The target was ribonuclease P protein component 3 from Natronomonas pharaonis, a subunit of the enzyme that trims precursor tRNAs. Its site combined helix surfaces, rich in alanines and acidic side chains, with neighboring loops and a strand that offered exposed backbone.

Target sequence: MYEGVHAHPDGNATVARFAETAASRGYDGIVVRNHGDAQTDYDADAVAAEYGVEVVSGIEIRTDDTAQASGLVGNYRSKRDIVCVHGGELNRFAVEEPKVDVLAHPMRDGDVNHVLAKAAAENGVHFEFNFGRVLRADGGKRVQAIQGLRKLRELVDQYDAPYVVSADPESHLELRSSRDLAAVGETVGFDREAITDGLAAWADIVERNRRRRSAAVVEPGVRIERADGETDDSRE

Starting nanobody: QLQLVESGGGLVQAGGSLRLSCTASGSIRGMGWFRQGPGKEREFVAYILLLGGSIYYADSVKGRFTISRDNAKNTLYLQMNSLKSEDTAVYYCAAHGDGMSLEKVWGKGTRVTVSS

The two are predicted to dock like this:
């Protein structure tokens, strides 16, 4: 199970602190998915060796037009294990683009209907069930977040769309164990298994994308173990 | 209790090769090597995470060192090629055990000396 994080300067903790906390919470890895305008430098190899967890390269693309978003998705597809798109105005673009892995928080400043849910299922684009506002917001914003998650769950179930789950931690202190997040999901109306499956789905995306990258690289002769993070596009 | 036994250190001329081995006596989620050169702090060399098989290398050894594993023997190997005098160090096997512990378990170390 992995958790998607926004590290400093996009969040309030370093990659190393997120990795340490994730290890102590029983996670197998983290996905560093900073917004494209707030990226961070870190030594993924050293951090992974220090805490015994995967440190996955990612990005959350946030732009104000779809042509720019398309260009950035194309550019980062070979440079990151996971490519996310910031949900809202980019919802339709994201679900129609097979190079996108995750559409982050699509109900936060946008909407999803049956057309978009069907497109996501056909293109293998994962919706994110993002619990950040459920955990942090009060009053009407929290109610709106709960309603959005319930609507998205119905669409995901109806169209068998793929999904991930995140607590959307703003710091290592907000990184919740899978057990705790599953309990939060139950209060919203999710099955506990749906939450744990959604946390596991991050790792499934990484495995899929690394397999696709490995198949594109023809290596004559010897193949003993898969290399990770040592492909030609690792930024760490 | 998890224990690590490493071997394979020795004296070698620059440009030569050595192979280190480390055997774990317990369940691990990851293991690898760290080294401490004369007058230096201990540094990461190579590490493997067993879930997914991800392998990590320090920049100073990429392309020269290769990690591999024999799952049946619970043994990790470090093939060190094109050795340089800068690779002279005590090499420590280290592992993370299963569960939520952050503490690495360390071997006693094996000395590698690279002469010019």
């Amino acid at each position: 199970m992995y958790e998607g994080v926004h590290a400093h300067p996009d969040g309030n903790a370093t990659v190393a602190r997120f990795a340490e906390t994730a290890a102590s919470r029983g996670y197998d890895g983290i996905v560093v998915r900073n917004h494209g305008d707030a990226q961070t430098d870190y030594d993924a190899d050293a951090v992974a060796a220090e805490y015994g967890v995967e440190v996955v390269s990612g990005i959350e693309i946030r732009t104000d037009d779809t042509a720019q978003a398309s260009g950035l998705v194309g550019n980062y597809r070979s440079k990151r294990d996971i490519v996310c798109v910031h949900g809202g105005e980019l919802n339709r673009f994201a679900v129609e683009e097979p190079k996108v892995d995750v559409l982050a928080h699509p109900m936060r400043d946008g909407d999803v209907n049956h057309v978009l849910a069907k497109a996501a299922a056909e293109n293998g684009v994962h919706f994110e069930f993002n619990f950040g506002r459920v955990l942090r917001a009060d009053g009407g914003k929290r109610v709106q977040a709960i309603q959005g998650l319930r609507k998205l769950r119905e669409l995901v179930d109806q169209y068998d769309a793929p999904y991930v789950v995140s607590a959307d931690p703003e710091s290592h202190l907000e990184l919740r164990s899978s057990r705790d997040l599953a309990a939060v999901g139950e209060t919203v109306g999710f099955d506990r298994e749906a939450i744990t499956d959604g946390l596991a789905a991050w790792a499934d995306i990484v495995e899929r994308n690394r397999r696709r990258r490995s198949a594109a690289v023809v290596e004559p002769g010897v193949r003993i173990e898969r290399a990770d993070g040592e492909t030609d596009d690792s930024r760490e | 209790q998890l224990q690590l036994v490493e071997s394979g250190g020795g004296l070698v001329q620059a440009g030569g090769s050595l192979r280190l081995s480390c055997t774990a006596s317990g369940s691990i989620r990851g293991m690898g090597w760290f080294r401490q050169g004369p007058g230096k702090e201990r540094e990461f060399v190579a590490y493997i995470l067993l879930l997914g098989g991800s392998i990590y290398y320090a920049d100073s050894v990429k392309g020269r060192f290769t990690i591999s594993r024999d799952n049946a023997k619970n043994t990790l190997y470090l093939q060190m090629n094109s050795l340089k005098s800068e690779d002279t160090a005590v090499y420590y096997c280290a592992a993370h055990g299963d569960g939520m512990s952050l503490e690495k378990v360390w071997g006693k170390g094996t000395r590698v000396t690279v002469s010019s």

Residues are numbered sequentially along each chain, not by an antibody scheme. All structures were modeled, so every effect on binding is a prediction rather than a measurement. Each candidate was built on the incumbent, the best design so far, and compared with it.

The first candidate combined S54T, I55K and M100P and was predicted to be tolerated. Binder residue 54 lost its hydrogen bonds to target Glu54 and Arg210, and Pro100 covered only Ser24 of the target stretch that methionine had spanned. A new salt bridge from Lys55 to target Asp232 may have compensated. The starting design remained the incumbent.

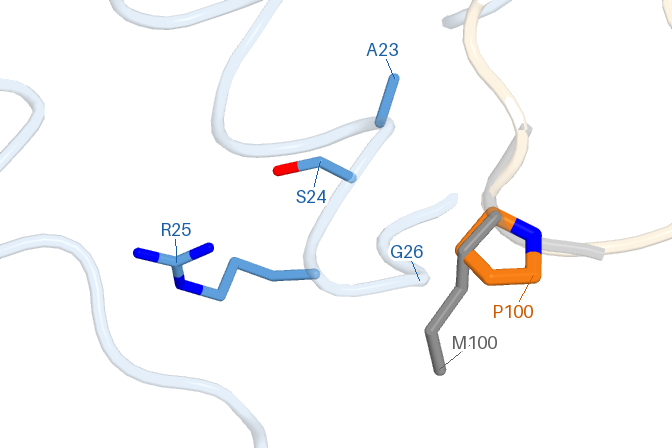
M100P beside target Ala23 through Gly26, with the old side chain gray, the new one orange and target residues blue. Throughout, dashed lines are the polar contacts of just the one model drawn; a bond that most other predictions lack is treated as absent in the text.

L50W with L51I left predicted affinity about level and was not kept. Neither side chain at binder position 50 made steady contact. Ile51 gave up leucine's packing against target Asp28, while binder Ser54 gained a backbone hydrogen bond to target Thr231.

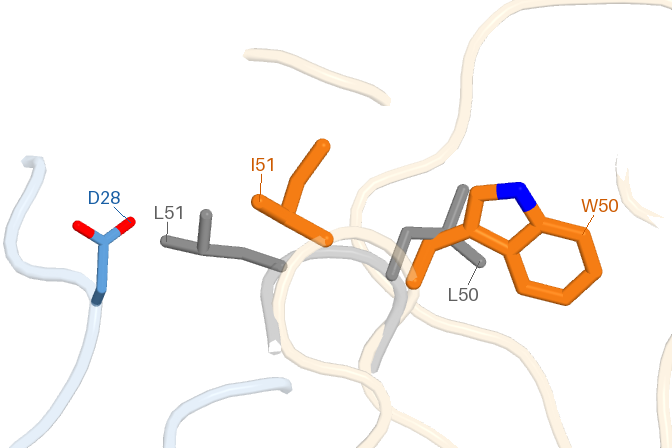
L51I and L50W, shown with target Asp28.

Together, L49H, S54R and Y56F were predicted to be severely damaging. The nanobody could no longer be placed reliably, leaving only the old contacts to interpret. Leu49 had lain across target Gly52, Val53 and Glu54, and the hydroxyls of Ser54 and Tyr56 had bonded to that glutamate. Disturbing all three at once probably undid this patch.

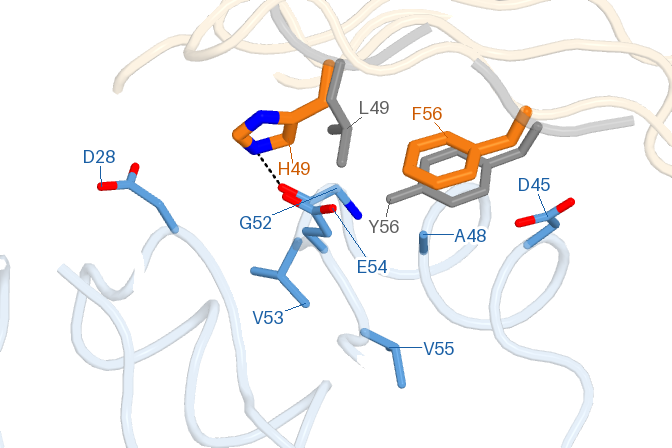
L49H and Y56F near target Asp45, Ala48 and Gly52 through Val55.

With G52L, M100P and L102P, predicted affinity rose, and this candidate became the incumbent. Where glycine had made no steady contact, Leu52 rested against target Val206 and Glu207, plausibly burying more nonpolar surface. Both prolines touched less than their predecessors, but the pose shifted and binder Arg29 gained a salt bridge to target Asp28. No single edit could be credited.

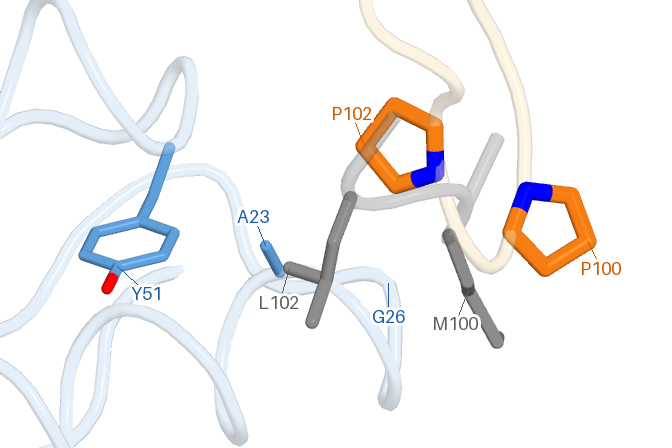
L102P and M100P near target Ala23, Gly26 and Tyr51, with the old binder superposed on the new pose.

The combination of S54N, H96L and P102Y was expected to hurt badly, and gave no trustworthy binding geometry. His96 had hydrogen-bonded to the backbone of target Glu50 and Gly52, which a leucine side chain cannot do. That was a likely cause, although the edits also replaced Ser54, partner to target Glu54 and Arg210, and the proline against target Ala23.

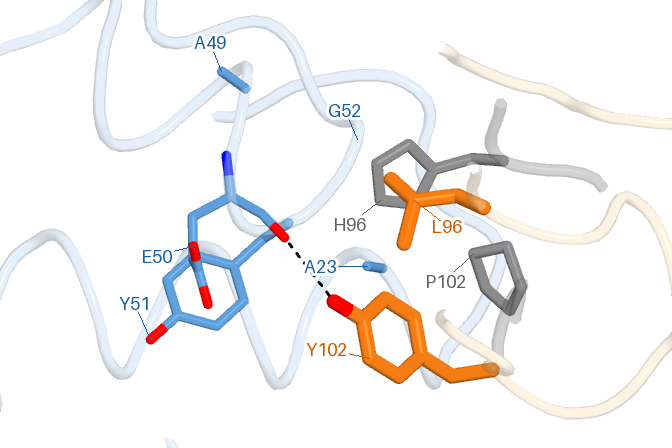
H96L and P102Y with target Ala23 and Ala49 through Gly52.

Predicted affinity fell steeply with Y47G, L52K and I55Y, and the pose was again uncertain. Glycine removed the ring that had covered target Ala49, while lysine put a charge where leucine had met target Val206. Either seemed costlier than replacing Ile55, which had only grazed target Ala227.

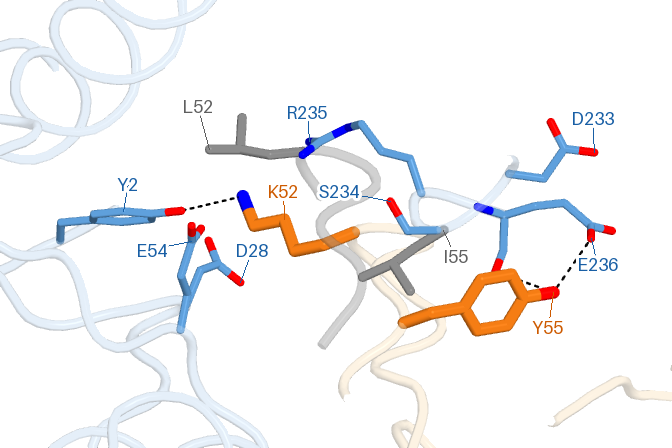
I55Y and L52K with target Tyr2, Asp28, Glu54 and Asp233 through Glu236.

Y47E, S101M and K104D were predicted to destabilize the complex greatly, with no dependable placement of the binder. Lys104 had formed a salt bridge with target Glu50, Tyr47 had covered target Ala49, and Ser101 had bonded to the backbone of target Ser24. Bringing two carboxylates toward an already acidic helix probably added repulsion to those losses.

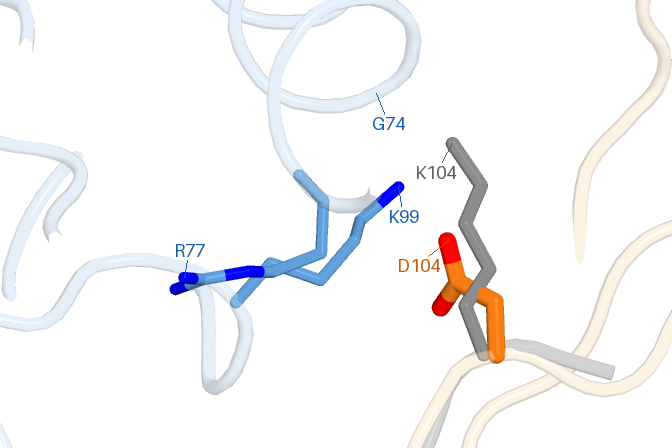
K104D with target Gly74, Arg77 and Lys99, the old binder overlaid on the new pose.

The pair R29S and L52I was predicted to be harmful. Arg29 had reached target Asp28 and the backbone of Tyr27 and Gly52, whereas serine, in a shifted pose, merely brushed Gly52. Ile52 held on to target Val206 but not Glu207. Both replacements seemed to lack reach.

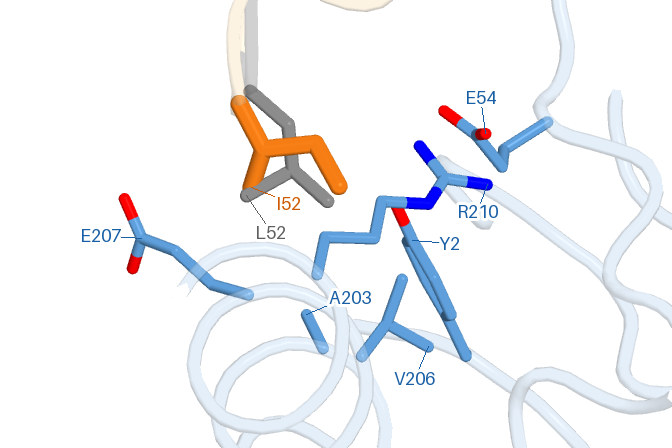
L52I among target Ala203, Val206, Glu207 and Arg210.

R29K, I55K and P102T were predicted to be advantageous and were carried forward. As the pose shifted, Thr102 settled against target Glu20, Ser24 and Tyr51, where proline had met only Ala23. Lys29 traded arginine's polar bonds for packing against target Gly52, and Lys55 found no steady partner. The broader contact at 102, or extra positive charge near an acidic target, may have helped.

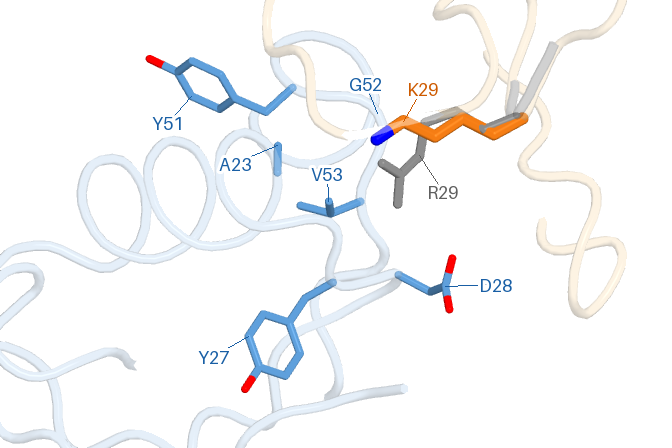
R29K beside target Tyr27, Asp28, Tyr51 and Gly52.

When L52H and T102R were introduced, predicted affinity fell. His52 hydrogen-bonded to target Glu207 but left Val206, and Arg102 exchanged threonine's packing for contact with target Ala23 and bonds to the backbone of Tyr27 and Gly52. Binder Ser54 also lost its hydrogen bonds. The new polar contacts, which carry a cost in shedding water, apparently did not repay these losses.

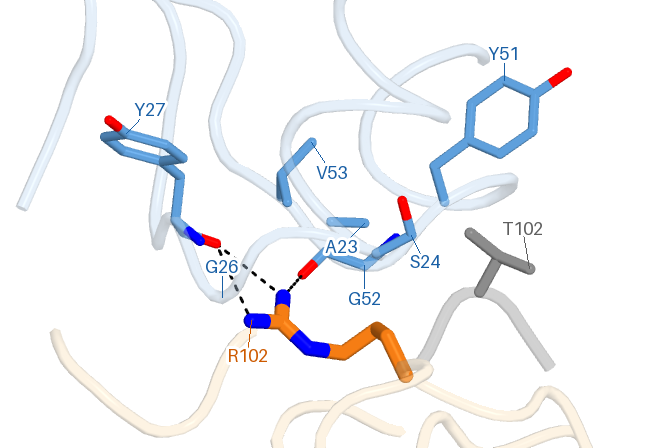
T102R with target Ala23, Ser24, Tyr27 and Gly52.

A candidate bearing H96V and P100Q was predicted to be very damaging. Neither new residue made steady contact. Pro100 had only skimmed the target, but His96 had both packed and hydrogen-bonded along target Glu50 through Gly52, making it the likelier loss. A salt bridge gained between binder Lys55 and target Asp232 did not make up for it.

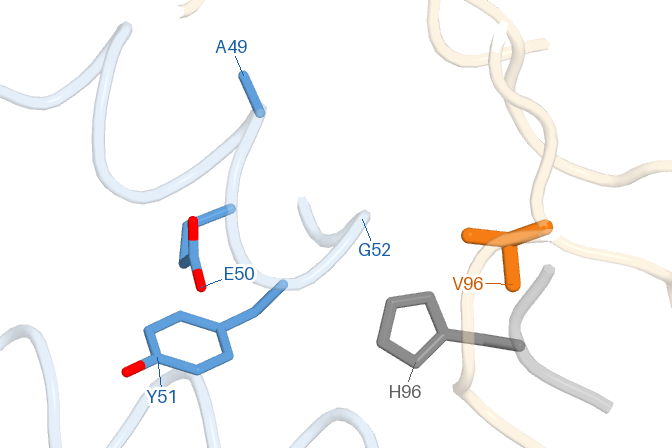
H96V beside target Ala49 through Gly52.

L52G, D98L and P100M were expected to hurt. Glycine surrendered leucine's contact with target Val206 and Glu207, and binder residue 98 had no steady partner before or after. Met100 regained packing against target Ser24 and Gly26, so the loss at binder position 52 looked the better explanation, perhaps compounded by His96 losing its bond to target Gly52.

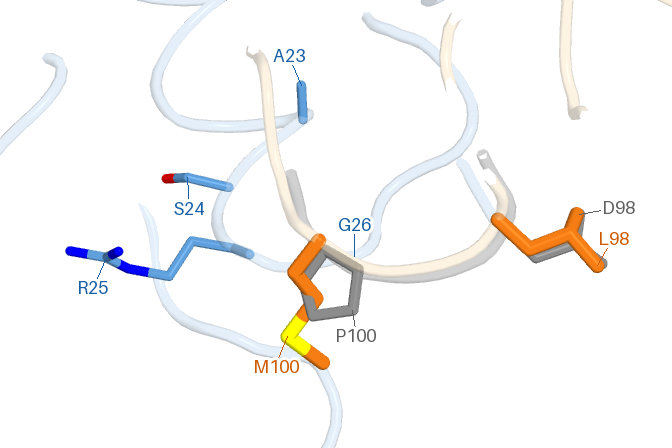
P100M and D98L near target Ala23 through Gly26.

S54T with T102P was predicted to stabilize the complex and became the incumbent. Thr54 preserved serine's hydrogen bonds to target Glu54 and Arg210 and added packing against the glutamate, although binder Tyr56 lost its bond there. Pro102 retained threonine's contacts with target Glu20, Ser24 and Tyr51. The added methyl, a stiffer loop or both could have contributed.

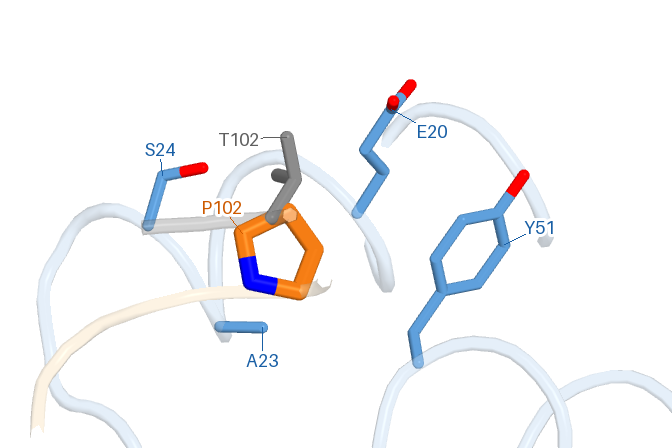
T102P with target Glu20, Ala23, Ser24 and Tyr51.

K29R, G97P and E103Y were predicted to be harmless but brought no clear gain, so the incumbent stood. Arg29 bonded to the backbone of target Gly52, as lysine by then did, and also to that of Tyr51. Binder positions 97 and 103 remained without steady contacts, while binder Tyr57 lost its backbone bond to target Asp45.

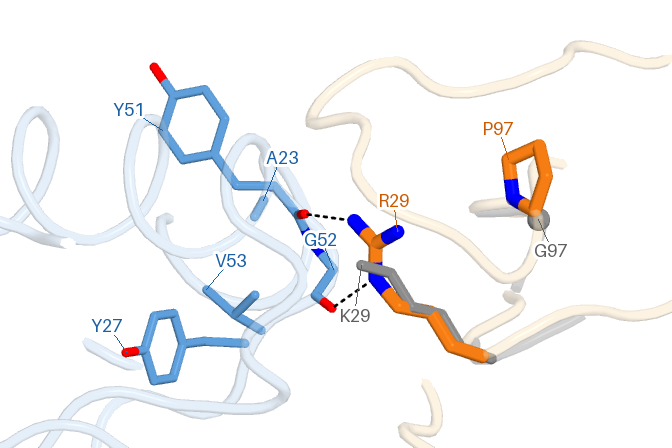
K29R and G97P near target Tyr27, Tyr51 and Gly52.

The best design carried R29K, G52L, S54T, I55K, M100P and L102P. Its interface was modeled with confidence, and its predicted binding was far better than that of the start.

Its sequence: QLQLVESGGGLVQAGGSLRLSCTASGSIKGMGWFRQGPGKEREFVAYILLLLGTKYYADSVKGRFTISRDNAKNTLYLQMNSLKSEDTAVYYCAAHGDGPSPEKVWGKGTRVTVSS

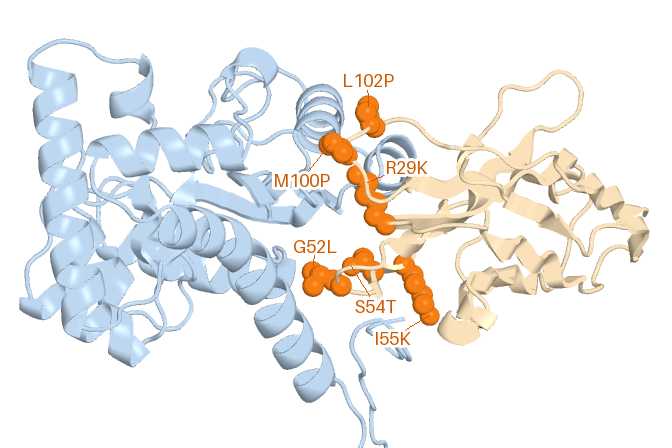
The whole complex, with the target pale blue, the binder pale orange and side chains that differ from the start as orange spheres.

Overall, the predictions favored a binder that engaged the target segment from Ala49 to Glu54. On the binder, that meant histidine at 96 to bond with exposed backbone, lysine or arginine at 29 to reach target Gly52, lysine at 104 opposite target Glu50, and a small hydroxyl side chain at 54 for target Glu54 and Arg210. Around these, they favored packing by binder Phe34, Phe44, Tyr47, Leu49 and Tyr56, leucine at 52 against target Val206, and a compact proline or threonine at 102.

Since edits always came in groups, the cautions are inferences. The predictions argued against aliphatic replacements for binder His96, removing the ring at 47, shortening residue 29 to serine, exchanging Leu52 for glycine or a polar residue, and pointing acidic side chains at this acidic surface.